# Nanobody edits against a DUF7716 domain

The target is a DUF7716 domain-containing protein from Cystobacterineae.

Target sequence: MSAEKFESLGQVLLAVDEDRTYGFALYMRDGPPWLESTECMFLERDVYSGDLPEAAANNGLRYILSGSHVFQVVNNARLQRPDVGVSGLVEALSFYFRNDAFILF

Starting nanobody, numbered sequentially: QVQLQESGGGLVQAGGSLRLSCAASGSITSSNMAGWYRQAPGKQREFVAISWRDLTNYAGSVKGRFTISRDNAKNTVYLQMNSLEPEDTAVYYCNVLLGRSDYWGQGTQVTVSA

This is the structural model for those sequences.
């Protein structure tokens, strides 16, 4: 998975793990609604400055959530439903972004 | 800001038990995800346990031996560690997610001798 190429949101959610959370963040063009196919970038960033990575700035993307937030959302969804599918993960992420709270399945 | 303070670490013989505590300086509820992570020397931090509402999950290596619990009235998260093995030696960190605020403690050392 390249840190500087567009990926689908579904690919990012399936691949996120605790090793790739620190210092990473999710960037998209817009907030929800999202689909599995929604384009995004999952990039390293300067946690202290909050500056957009060059790839995000060059592609008109904005910060959505930290890698840690994305990991926690995915982990929570799987805690509730071990077999949750990608569409459920997208729904959980959208809910968390809107509500600052975990979805209840 | 919430501060987390771990305690209860120390030196213990293999087969022994320890109970870790994580005191939060602010209110936490069952709807806030809480967890324990650990980091051994030269290794990346790894998941140990999480608790959310009435659900818990554990890393495979500790399942059946470790139990996460919480006392939200005391703003405290616990990790009961039984049947400790030398490979459990690590610094243990408490984590609590309050909304979008992700809090970590400074860690407590657990050392398990053969």
């Amino acid at each position: 998975m390249s840190a500087e190429k567009f990926e689908s949101l579904g690919q990012v959610l399936l691949a996120v793990d605790e090793d790739r959370t620190y210092g990473f963040a999710l960037y998209m063009r817009d907030g929800p609604p999202w689909l599995e196919s929604t384009e995004c970038m999952f990039l390293e960033r300067d946690v202290y400055s909050g500056d957009l990575p060059e790839a995000a700035a060059n592609n008109g993307l904005r910060y959505i959530l930290s890698g840690s937030h994305v990991f926690q959302v995915v982990n929570n969804a799987r805690l509730q439903r071990p077999d949750v599918g990608v569409s459920g993960l997208v729904e959980a992420l959208s809910f968390y972004f809107r509500n600052d709270a975990f979805i209840l399945f | 800001q919430v501060q987390l303070q771990e305690s209860g670490g120390g030196l213990v013989q293999a087969g022994g038990s320890l109970r870790l505590s994580c005191a939060a300086s602010g209110s936490i509820t069952s709807s806030n995800m809480a967890g324990w992570y650990r980091q051994a020397p030269g290794k990346q931090r790894e998941f140990v346990a999480i608790s959310w509402r009435d659900l818990t999950n554990y890393a495979g290596s500790v399942k059946g031996r470790f139990t996460i619990s919480r006392d939200n009235a005391k703003n405290t998260v616990y990790l009961q560690m039984n049947s400790l093995e030398p490979e459990d030696t690590a610094v243990y960190y408490c984590n609590v997610l309050l909304g979008r605020s992700d809090y970590w403690g400074q860690g407590t050392q657990v050392t398990v001798s053969a």

All structures and binding changes here are computed predictions, not measurements.

## The CDR3 loop

Is the G99A/R100Y candidate predicted to bind more strongly than its parent, the starting nanobody?

Result: No, far more weakly, with no reliable placement on the target. In the parent, binder Gly99 hydrogen-bonds through its backbone to target Tyr96, and binder Arg100 forms a salt bridge with target Asp100. Losing the positive charge or crowding the glycine site could each be responsible.

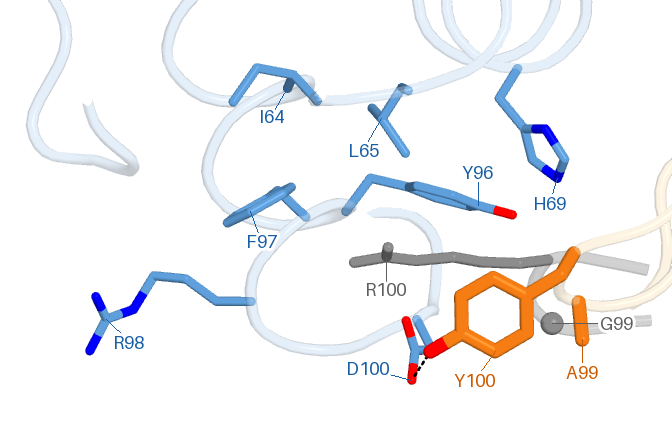
G99A/R100Y near target Tyr96, Phe97 and Asp100, with old side chains gray, new ones orange and target residues blue. Throughout, dashed lines are the polar contacts of just the one model drawn; the text goes by what most predictions agree on, which may be fewer bonds.

Is predicted binding impaired by R100K/D102E?

Result: Not at all; it is enhanced, and this becomes the parent. Binder Lys100 keeps the salt bridge to target Asp100 and the hydrogen bond to the Phe97 backbone. Binder Glu102, longer than aspartate, retains the bond to target Ser68 while reaching Ser66 and forming a salt bridge with Arg45. That reach may explain the gain, though the edits are not separated.

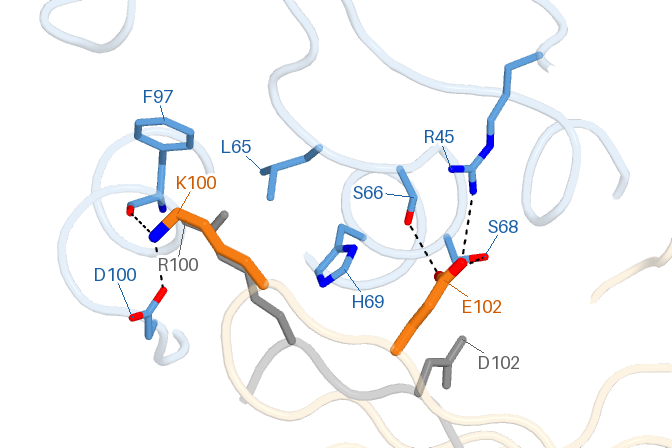
R100K/D102E beside target Arg45, Ser66, Ser68, Phe97 and Asp100.

What happens to binding with L97M/G99S?

Result: It is predicted to get much weaker. Binder Met97 rests against target His69 and Gln72, as leucine does. Binder Ser99, however, loses glycine's backbone hydrogen bonds to target His69 and Tyr96, suggesting that the loop has little tolerance for a side chain here.

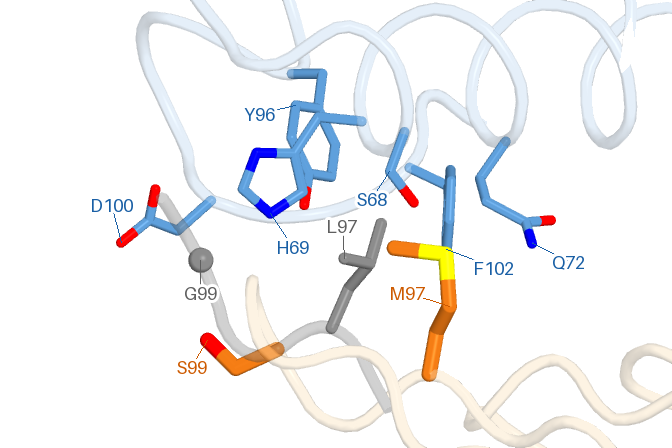
L97M/G99S with target His69, Gln72, Tyr96 and Asp100.

## Loops facing the target's helices

How would I50T/L97M change engagement with the target?

Result: It strengthens modelled engagement, and both edits carry forward. In CDR2, binder Thr50 only grazes target Gln72 and Asn75, giving up isoleucine's packing on Asn75. Flexible binder Met97 adds target Tyr96 to its contacts, a possible source of the gain. Its presence here also points to G99S as the previous candidate's problem.

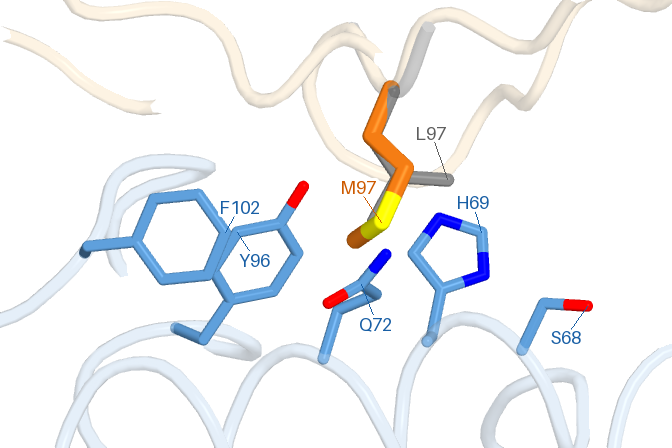
L97M among target His69, Gln72 and Tyr96.

Is there any binding benefit from W52Y/G99S?

Result: None; the pair is a large predicted liability and yields no dependable pose. The parent's Trp52 covers target Asn76, Gln80, Phe102 and Leu104. Because Gly99 is replaced again, this says little about tyrosine at binder position 52.

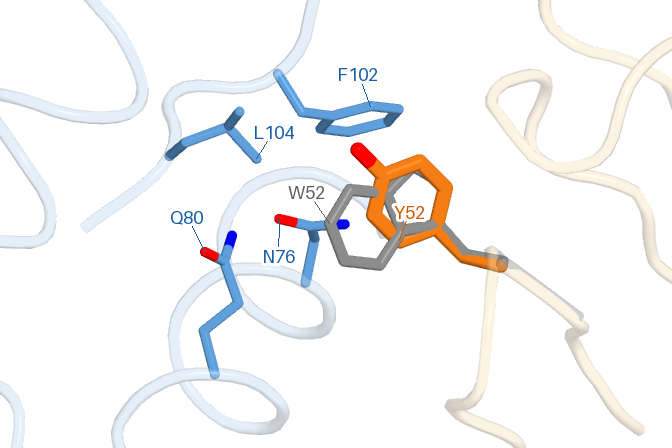
W52Y, laid onto the parent's pose, near target Asn76, Gln80, Phe102 and Leu104.

How does M33Q/M97P compare with the parent?

Result: It probably underperforms by a wide margin. In CDR1, binder Gln33 replaces methionine's packing on target Gln72 and Asn76 with hydrogen bonds, while still touching Phe102. Binder Pro97 loses target His69 and Tyr96. Proline may constrain CDR3, and the new polar bonds may not repay the cost of shedding water.

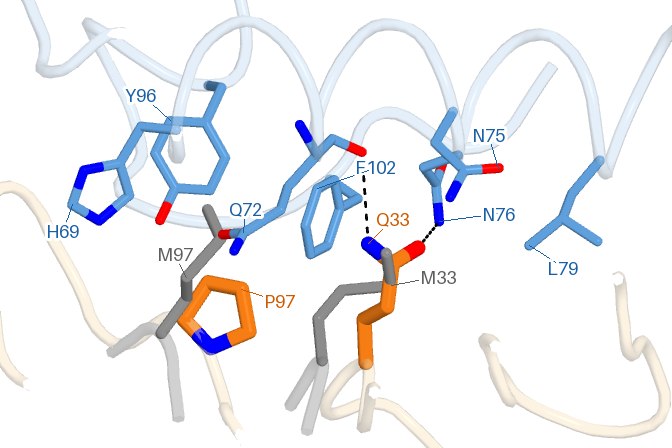
M33Q/M97P with target His69, Gln72, Asn76, Tyr96 and Phe102.

Is the R53I/G99W candidate a stronger binder than the parent?

Result: No, it is predicted to be far weaker. Binder Ile53 loses arginine's contact with target Leu104. Binder Trp99 lies against target Asp100, but glycine's backbone bonds disappear, as does binder Lys100's salt bridge. The bulky ring plausibly disturbs the loop's fit.

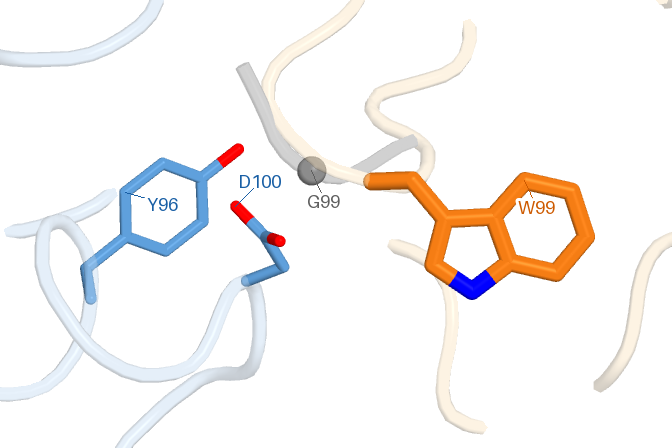
G99W beside target Tyr96 and Asp100.

Is binding impaired by L55P/G99L?

Result: Yes, severely in the prediction, and the binding position becomes uncertain. The edits replace binder Leu55, which touches target Leu79, and Gly99. Proline may contribute, but every Gly99 replacement so far accompanies a large drop, whatever its size or polarity.

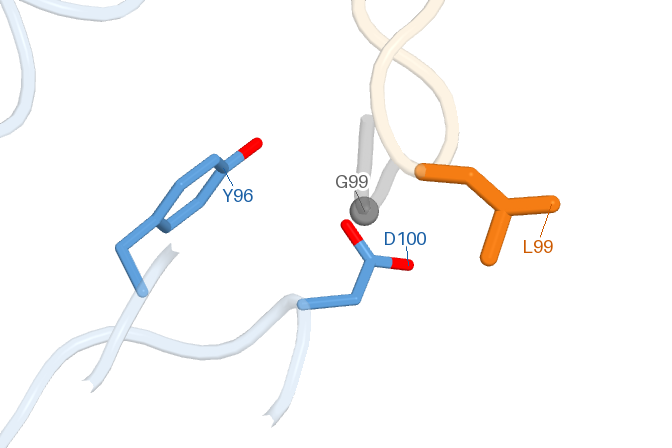
G99L near target Tyr96 and Asp100.

What happens to binding with L55V/M97F?

Result: Modelled binding gets much weaker. Binder Val55 preserves the contact with target Leu79. Binder Phe97 keeps target His69 and Gln72 but trades Tyr96 for Ser68. A rigid ring may fit this helical surface less well than methionine, though the modest contact changes do not explain so large a drop.

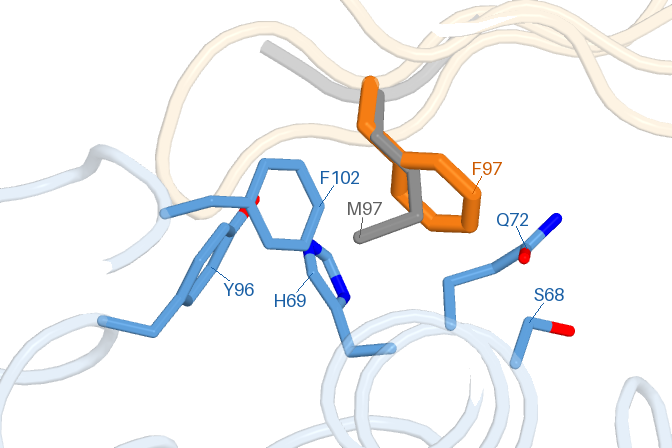
M97F among target Ser68, His69, Gln72 and Tyr96.

## CDR2 and the surrounding interface

How would M33Q/T50I change engagement with the target?

Result: It greatly weakens predicted engagement. Binder Ile50 gains packing on target Asn75 and Leu79, and binder Gln33 hydrogen-bonds to target Gln72 and Asn76, while framework contacts with target Thr21 and Phe24 vanish. Extra hydrogen bonds need not help: glutamine may be too polar beside target Phe102, although restoring isoleucine could also cost something.

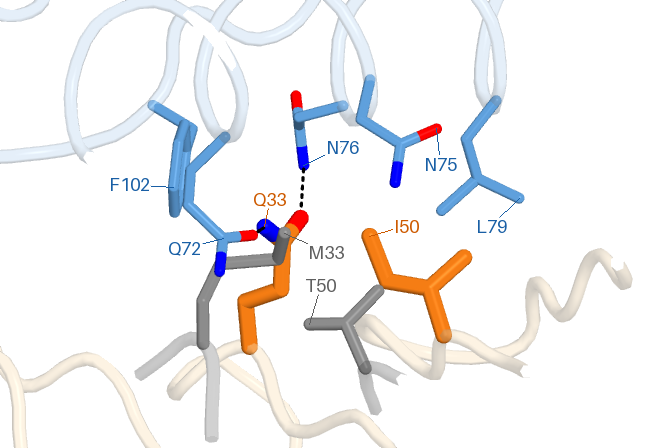
M33Q/T50I with target Gln72, Asn75, Asn76, Leu79 and Phe102.

Is there any binding benefit from T50R/T56L?

Result: No predicted benefit and no harm, so the parent stays. Binder Arg50 gains a salt bridge to target Glu18 and a hydrogen bond to Gln72. Binder Leu56 makes no lasting contact, where threonine brushes target Leu79. Losses elsewhere, including binder Met33's packing on target Gln72, may offset the gains.

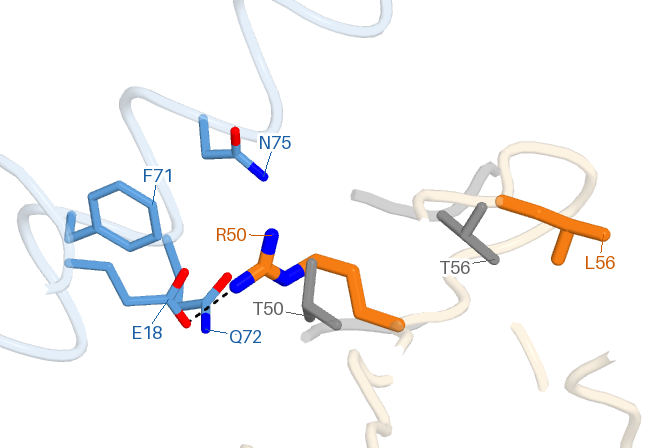
T50R/T56L near target Glu18, Phe71, Gln72 and Asn75.

How does W52L/N57L compare with the parent?

Result: It probably falls far short. Binder Leu52 keeps target Asn76 and Phe102 but no longer reaches Gln80 or Leu104. Binder Leu57 still touches target Asn75, but loses asparagine's hydrogen bond to it and the contact with Leu79. Removing either the aromatic ring or the polar bond could matter.

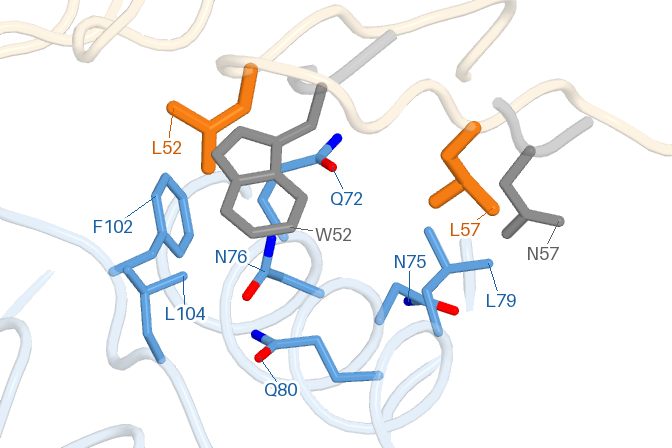
W52L/N57L beside target Asn75, Asn76, Leu79, Gln80, Phe102 and Leu104.

Is the T50L/W52Y candidate a stronger binder than the parent?

Result: Yes, stronger by prediction, and it becomes the parent. Binder Leu50 nestles against target Gln72 and Phe102, where threonine makes little contact. Binder Tyr52 covers less surface than tryptophan, but packs on target Phe102 and hydrogen-bonds to its backbone. Together they appear to give this loop residue both nonpolar cover and a polar partner.

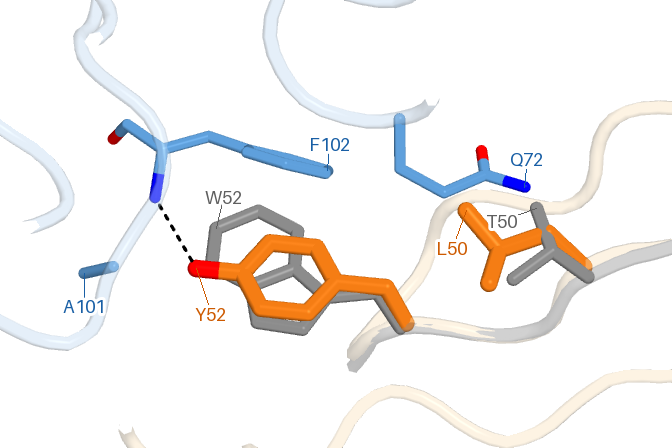
T50L/W52Y near target Gln72, Ala101 and Phe102, with the old binder laid onto the new pose.

Is binding impaired by Y52W/L55M?

Result: Yes, it is predicted to be impaired. Binder Trp52 regains target Asn76, Gln80 and Leu104, and binder Met55 reaches target Leu79, where leucine only skims Asn76. But tyrosine's packing and hydrogen bond at target Phe102 are lost, as are binder Lys100's contacts with target Tyr63 and Leu65. Broader coverage apparently does not compensate.

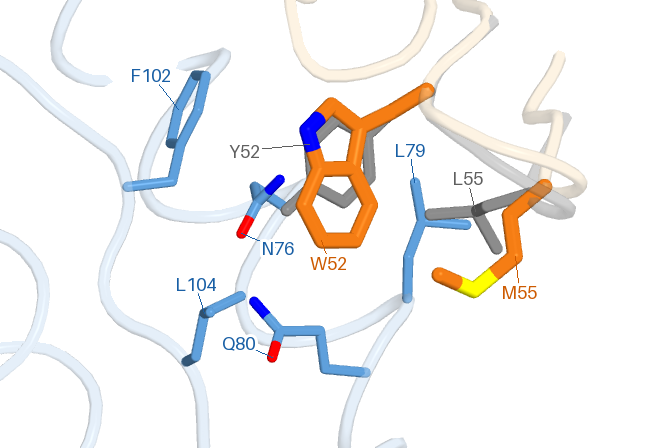
Y52W/L55M near target Asn76, Leu79, Gln80, Phe102 and Leu104, with the old binder laid onto the new pose.

What happens to binding with L50N/E102H?

Result: Predicted binding gets far weaker, and no convincing pose emerges. Binder Asn50 puts a polar group where leucine packs on target Phe102. Binder His102 removes the negative charge that pairs with target Arg45. Either could account for the drop.

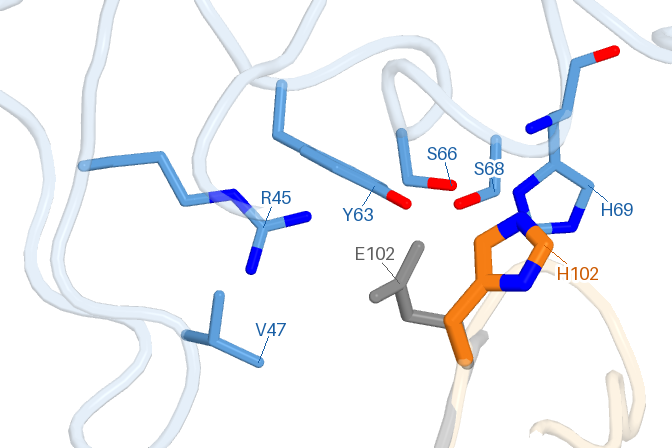
E102H, laid onto the parent's pose, near target Arg45, Ser66 and Ser68.

How would M33Q/Y52W change engagement with the target?

Result: It sharply weakens modelled engagement, and the pose moves. Binder Gln33 bonds to target Gln72 and Asn76 but loses methionine's contact with Tyr96. Binder Trp52 spreads across its former patch without tyrosine's hydrogen bond to target Phe102. Every candidate with M33Q fares much worse, implicating it, though it is never tested alone.

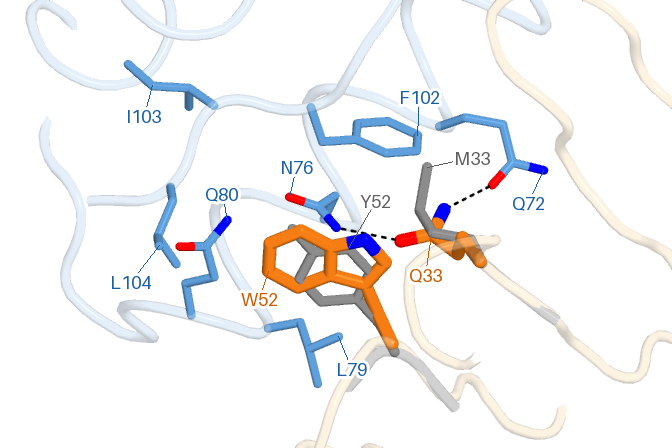
M33Q/Y52W near target Gln72, Asn76, Gln80, Phe102 and Leu104, with the old binder laid onto the new pose.

## What this target wants

The best design is the T50L/W52Y candidate, which carries I50L/W52Y/L97M/R100K/D102E relative to the start. It has a confidently modelled interface and far better predicted binding than the starting nanobody.

Final sequence: QVQLQESGGGLVQAGGSLRLSCAASGSITSSNMAGWYRQAPGKQREFVALSYRDLTNYAGSVKGRFTISRDNAKNTVYLQMNSLEPEDTAVYYCNVMLGKSEYWGQGTQVTVSA

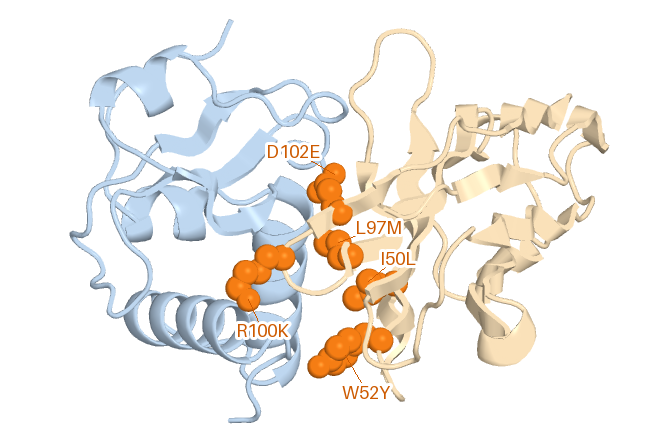
The final complex, target pale blue and binder pale orange, with side chains that differ from the start as orange spheres.

Around target Gln72 and Phe102, the predictions favor nonpolar packing from binder Met33 and Leu50, with Tyr52 adding a ring and a hydrogen bond to the target's backbone. Framework residues support this: binder Tyr37 bonds to target Gln72, and binder Phe47 packs on target Glu18 and Phe71.

In CDR3, they favor flexible Met97 against target Ser68 and His69, and Gly99 for backbone bonds to target His69 and Tyr96. They also favor complementary charges: binder Lys100 for target Asp100, and binder Glu102 for target Arg45.

Since the edits come in pairs, individual preferences remain inferences. The predictions argue most consistently against any side chain at binder position 99 and glutamine at 33. More tentatively, they discourage proline or phenylalanine at 97, leucine at 52, asparagine at 50, and removing the charge at 100 or 102.